Researcher: The target is the arsenate reductase ArsC: MPETDPVSTENTDHVEPPQPTVLFVCARNAGRSQMADAFLSELAGDRVRVHSAGPQPGERINPLVVQAMAEVGIDLSGRTPTQLTDAAVGESDVVVTTSGADACTTLPGQDHEDWPVEDVAGKTLAEVRAIRDDIRVRVELLAARLAPTSGPGER

The starting binder is: HLSFDQQKERLKSNLRMLMQIVRRHRAASPDGELSPEQERGFGRIGREYRAALRRVRAAERAAAAQ

Predicted complex (target, then binder):
């Protein structure tokens, strides 16, 4: 008897390209990893799946971080620190840890970067701005590697 | 046929389990490291599950756009 398995006849020629997943981790997900998440989401959120978490999430994003990000046009209101889970780490194609996230275990062969960026806790606004700008540059370099903008050749 | 949510949850669960397995092997090792064979094997499995997850998410986005 012929197998009449109703194969999917839907055309998938318009399949979206797979998006890599990037996870940013800091201890509380209330400063550094929130800034990195927001910068990468702004730059490449349509081509990269971005999230952030911490092993000991704070209750709220650091107020000086909210202020410093607003100064560069990025609104963190509505964001809340998130608990780091094994599922989130395991599903991520790139994991970026910061100083103080030593408890984050990654899988073998996983693309892992450790950014030696200071915690924002107890810092002045000027110090938070410096940390913000450091993270922004690191994120721009990461975005260029993971989600290069394709366009017509250079003008 | 599994829904997109069911497919994603199965893959995430497998990745969570792989994380737990790797953690246990590292803890059992005197220097906290996996053997070269374990590095290659667990690395391959993790890459396969992540690639499958990316494909499921891409298919889900394409279906939502129609």
């Amino acid at each position: 008897m012929p197998e009449t398995d109703p194969v999917s006849t839907e055309n998938t020629d318009h399949v979206e390209p797979p998006q890599p997943t990037v996870l940013f981790v800091c201890a509380r997900n209330a400063g550094r990893s929130q800034m990195a998440d927001a910068f990468l989401s702004e730059l490449a959120g349509d081509r990269v799946r971005v999230h952030s978490a911490g092993p000991q999430p704070g209750e709220r994003i650091n107020p000086l971080v909210v202020q410093a990000m607003a100064e560069v046009g990025i609104d963190l209101s509505g964001r809340t620190p998130t608990q780091l889970t094994d599922a989130a780490v395991g599903e991520s194609d790139v994991v970026v840890t910061t100083s103080g996230a030593d408890a984050c275990t990654t899988l073998p062969g996983q693309d892992h970067e450790d950014w030696p960026v200071e915690d924002v806790a107890g810092k002045t606004l000027a110090e938070v701005r410096a940390i913000r700008d450091d993270i922004r540059v690191r994120v721009e370099l990461l975005a260029a590697r993971l989600a290069p903008t394709s366009g017509p050749g250079e003008r | 046929h599994l829904s997109f949510d069911q497919q994603k949850e199965r893959l995430k669960s497998n990745l969570r389990m792989l994380m737990q397995i790797v953690r246990r092997h590292r803890a059992a090792s005197p220097d906290g490291e996996l053997s070269p064979e374990q590095e290659r094997g667990f690395g391959r499995i993790g890459r396969e599950y992540r690639a499958a997850l990316r494909r499921v998410r891409a298919a889900e986005r394409a279906a939502a756009a129609q």

Modeller: All structures and binding outcomes here are predictions, with no experimental support.

Researcher: With the starting binder as the reference, in which direction does the replacement p.Met19Gln push binding?

Modeller: Sharply downward, in the prediction. Met19, in the binder's first helix, nestles against target Asp86, Val89, Gly90, Thr105 and Leu107. With glutamine, no reliable pose emerges, probably because a polar amide suits this partly greasy patch poorly.

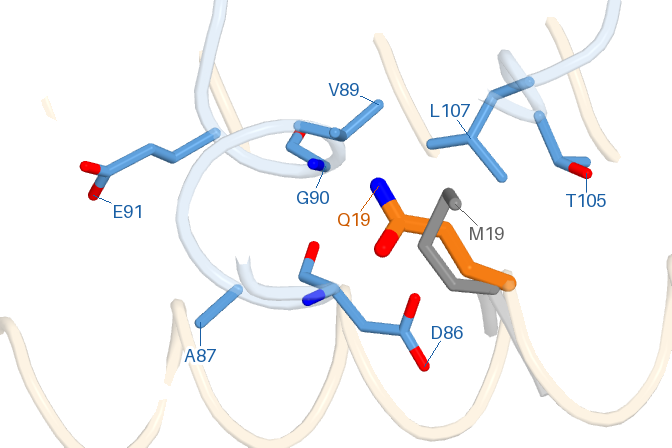
p.Met19Gln, with the old side chain gray, the new one orange and target residues, including Val89, Thr105 and Leu107, blue. Dashes in these pictures mark polar contacts in a single prediction; some don't hold up in repeat predictions, and the text doesn't count them.

Researcher: If we make p.Leu15Glu, do we lose affinity?

Modeller: Yes, predicted affinity falls steeply. Leu15 in the first helix rests against target Gly90 and Glu91, whereas the variant has no dependable placement. Glutamate likely trades that nonpolar contact for repulsion from Glu91.

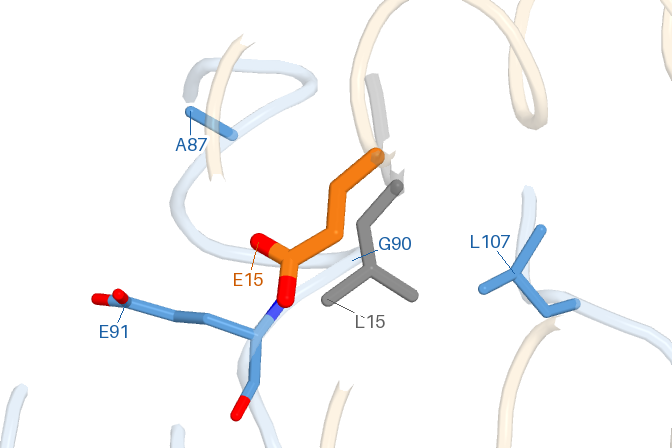
p.Leu15Glu beside target Ala87, Gly90, Glu91 and Leu107.

Researcher: Would the p.Gln20Asn variant outcompete the reference for the target?

Modeller: No, it is predicted to lose badly. Gln20 in the first helix only grazes target Asp86, yet the shorter amide leaves the pose uncertain. So faint a contact does not explain the loss.

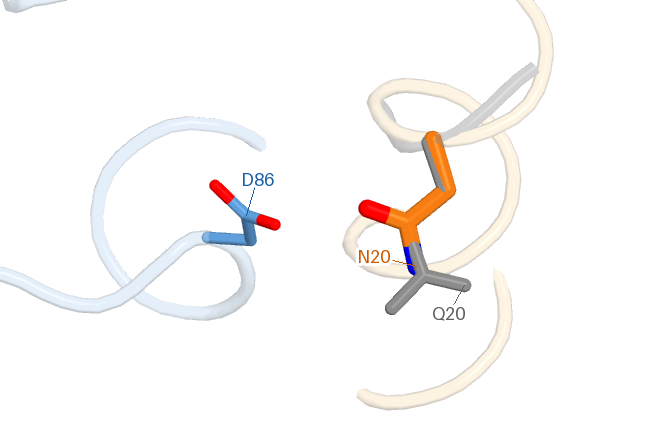
p.Gln20Asn beside target Asp86.

Researcher: Would swapping the reference for the p.Arg50Met variant improve our hit?

Modeller: No, it is a predicted setback. Arg50, in the binder's second helix, lies against target Glu91 and forms a salt bridge with Asp93. Methionine makes no lasting contact and the binder sits differently, suggesting that the positive charge helps position it.

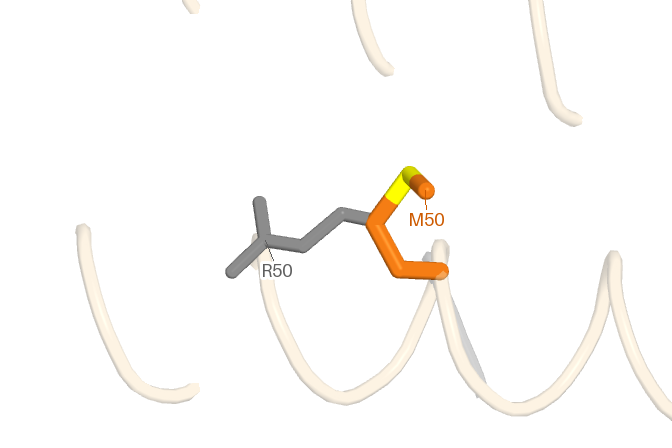
p.Arg50Met, with no target residue close enough to draw.

Researcher: How does p.Val22Ile affect affinity?

Modeller: Computed affinity decreases greatly. Val22 in the first helix fits against target Leu107 and Pro108, and with isoleucine the binder finds no convincing pose. Both are hydrophobic, so the site may lack room for the extra carbon.

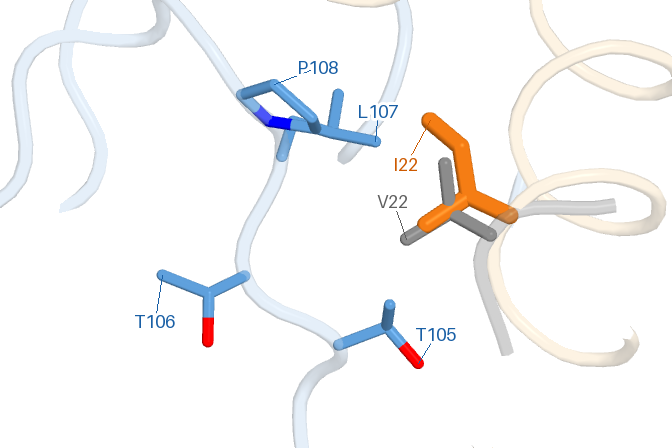
p.Val22Ile beside target Thr105, Thr106, Leu107 and Pro108.

Researcher: Which way does p.Gly41Ile move binding?

Modeller: Downward, as modelled. Gly41 in the second helix has no stable contact with the target, and isoleucine makes the placement doubtful. The contacts offer no explanation.

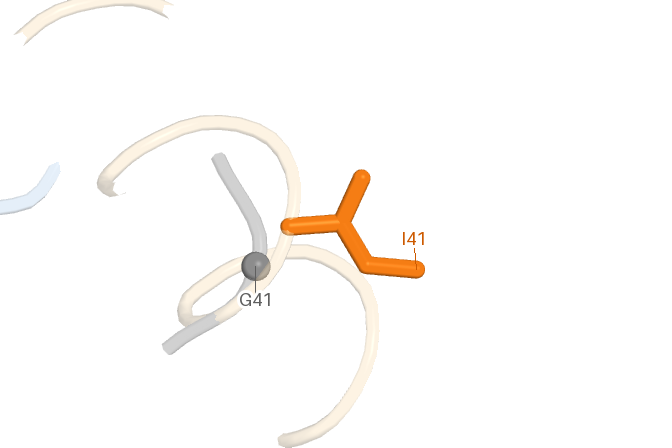
p.Gly41Ile, with no target residue in drawing range.

Researcher: Does p.Arg57Glu cost us affinity?

Modeller: Yes, a large drop is predicted. Arg57 in the second helix touches target Arg49, despite their like charges, and forms a salt bridge with Glu91. Glutamate might seem a better partner for Arg49, but it yields no trustworthy pose. The pairing with Glu91 apparently matters more.

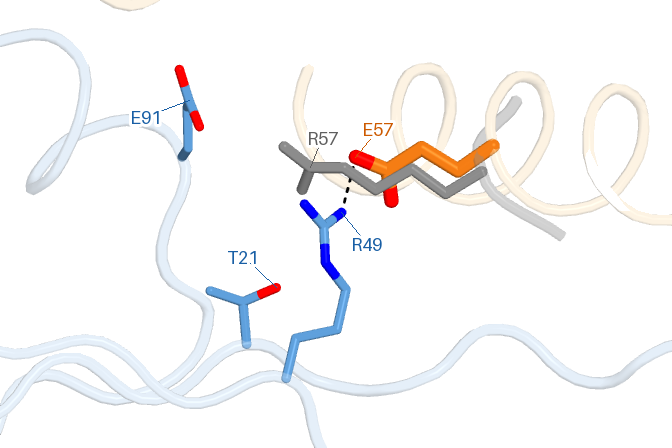
p.Arg57Glu beside target Thr21, Arg49 and Glu91.

Researcher: Would the p.Gln20Tyr variant beat the reference to the target?

Modeller: No, it is expected to lose. Tyrosine gives up the light touch of binder Gln20 on target Asp86. Both a smaller and a larger side chain fare worse here, though the contacts do not reveal why.

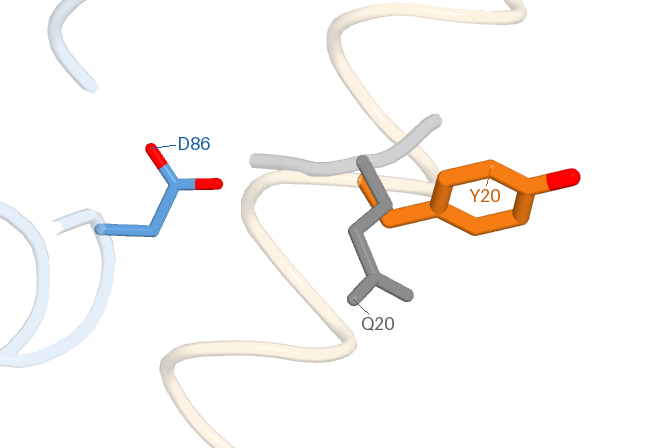
p.Gln20Tyr beside target Asp86.

Researcher: Would switching to p.Gln66Arg give us a better hit?

Modeller: No, it is a lateral change in the prediction, so the reference stays. At the binder's C-terminal tip, neither glutamine nor arginine holds on to the target.

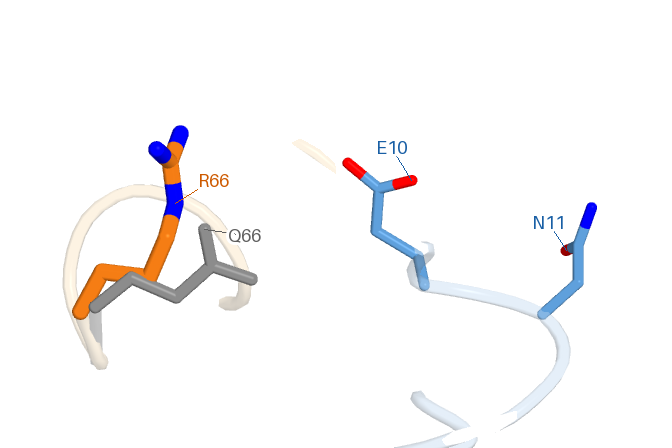
p.Gln66Arg with target Glu10 and Asn11.

Researcher: Evaluate the effect of p.Gly43Ile on affinity.

Modeller: Predicted affinity decreases sharply. Gly43 in the second helix just brushes target Pro108, and the variant cannot be placed reliably. A bulky, branched side chain may obstruct the close approach that glycine allows.

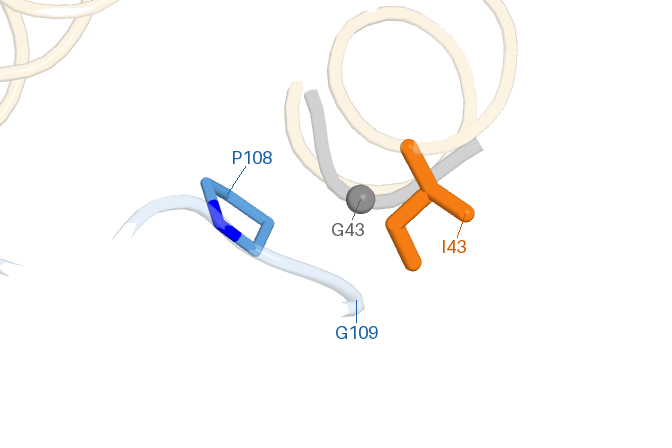
p.Gly43Ile beside target Pro108 and Gly109.

Researcher: In which direction does p.Arg50Ile push binding?

Modeller: Downward, by prediction. Like methionine, isoleucine loses the salt bridge to target Asp93 and makes no steady contact, and the pose changes. Hydrophobic bulk seems a poor substitute for arginine on this acidic surface.

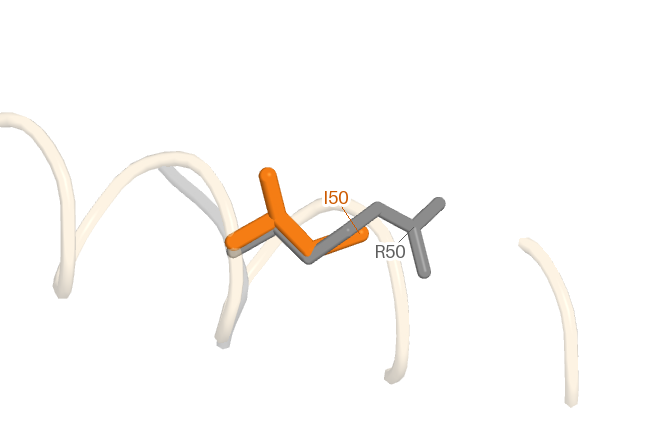
p.Arg50Ile, with no target residue near enough to show.

Researcher: If we make p.Arg10Ile, do we lose affinity?

Modeller: No, we gain predicted affinity, and this variant becomes the reference. Neither residue at this first-helix position steadily touches the target, so contacts do not explain the gain. Isoleucine might help the binder's own fold.

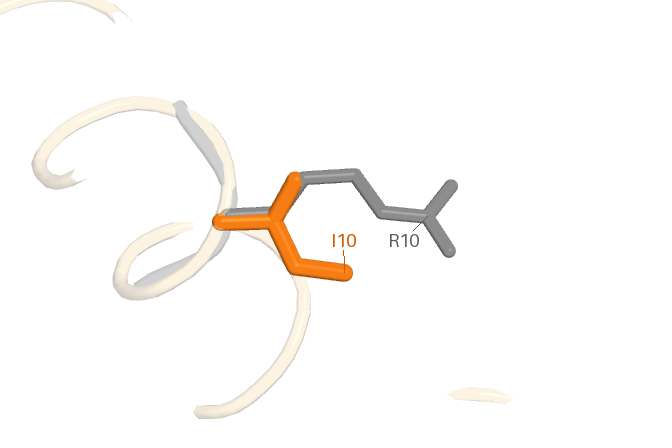
p.Arg10Ile, with no target residue close enough to draw.

Researcher: Would adding p.Asn14Met let the binder outcompete this reference?

Modeller: Yes, it is expected to, and the new reference carries both replacements. Position 14 in the first helix has no stable target contact before or after, but binder Arg50 now also leans on target Gly90. Methionine favors helices more than asparagine does, so the benefit may be indirect.

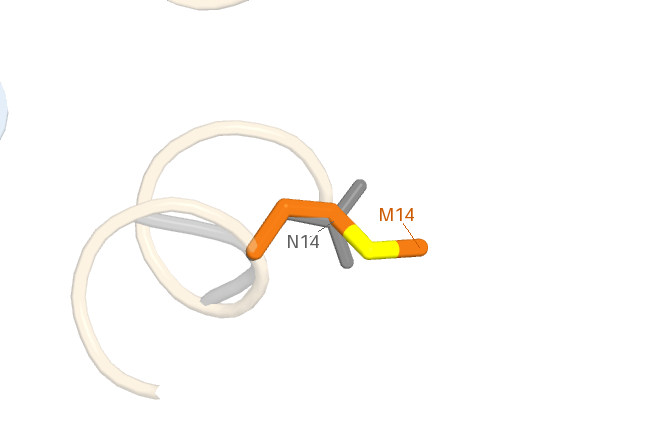
p.Asn14Met, with no target residue in drawing range.

Researcher: Would trading the reference for the p.Arg50Phe variant improve our hit?

Modeller: No, a major setback is predicted. In the reference, binder Arg50 lies along target Gly90, Glu91 and Ser92, hydrogen-bonds to the Gly90 backbone and pairs with Asp93. Phenylalanine can make neither polar interaction and gives no credible pose. Every uncharged replacement tried here loses, pointing to a need for arginine's polar head.

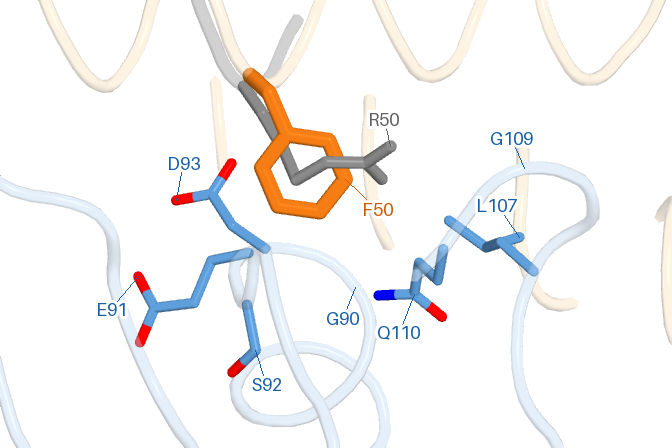
p.Arg50Phe with target residues including Gly90, Glu91, Ser92 and Asp93.

Researcher: What does p.Arg26Gln do to affinity?

Modeller: Modelled affinity decreases. Arg26 in the first helix hydrogen-bonds to the backbone of target Thr106, while glutamine, perhaps too short, merely skims Thr105. Elsewhere, binder Ala58 gains contact with target Glu16, but binder Arg61 loses its hydrogen bond to target Gln19.

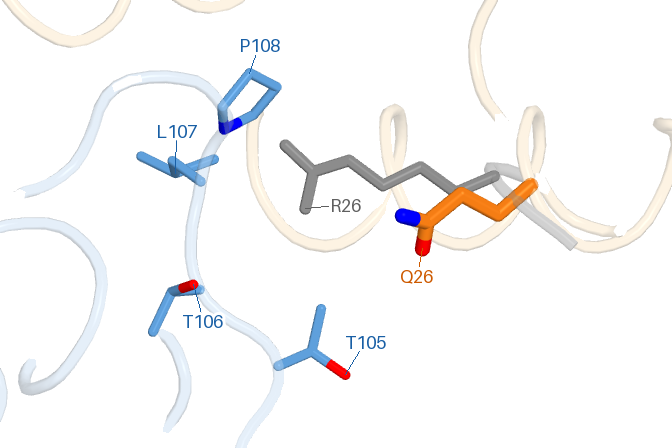
p.Arg26Gln beside target Thr105, Thr106, Leu107 and Pro108.

Researcher: Which way does p.Glu39Lys push binding?

Modeller: Nowhere; predicted binding stays about level, and the reference is kept. Either side chain at this second-helix position rests on target Pro108. Proline is uncharged, which may be why the charge reversal matters little.

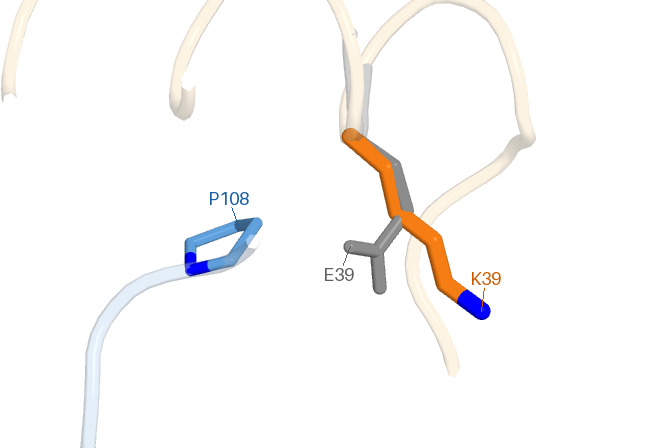
p.Glu39Lys beside target Pro108.

Researcher: Which design is best overall?

Modeller: The one carrying p.Arg10Ile and p.Asn14Met. Its interface is confidently modelled, and it is predicted to bind far better than the starting binder. Its sequence is: HLSFDQQKEILKSMLRMLMQIVRRHRAASPDGELSPEQERGFGRIGREYRAALRRVRAAERAAAAQ

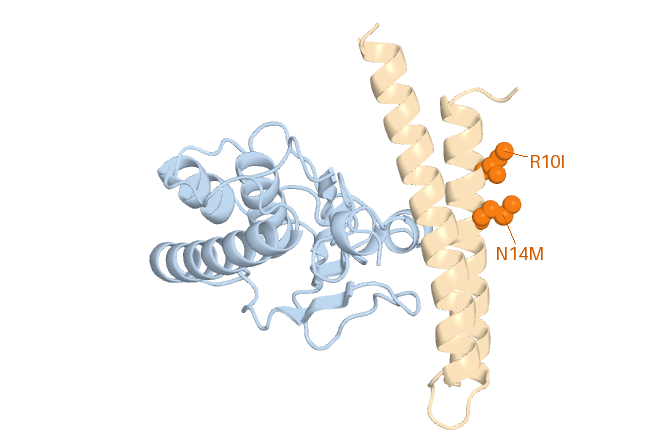
The whole final complex, with the target pale blue, the binder pale orange and the side chains from p.Arg10Ile and p.Asn14Met as orange spheres.

Researcher: What does this target want from a binder?

Modeller: The predictions favor snug hydrophobic contacts flanked by arginines. Binder Leu15 covers target Gly90 and Glu91, Met19 fills the patch around target Val89 and Leu107, and Val22 meets target Leu107 and Pro108. Binder Leu18, Leu34, Phe42 and Leu53 add nonpolar contacts, though no variant tests them.

Among the binder's arginines, Arg50 pairs with target Asp93, Arg57 pairs with target Glu91, and Arg26 reaches the target's Thr106 backbone. The untested Arg23, Arg54 and Arg61 engage target Asp86, Asp93 and Gln19, respectively. Away from the interface, Ile10 and Met14 are favored in the binder, while positions 39 and 66 tolerate the replacements tried.

The predictions disfavor polar or charged replacements at binder positions 15 and 19, extra bulk at 22, 41 and 43, either change tried at Gln20, and giving up the arginines at 26, 50 and 57.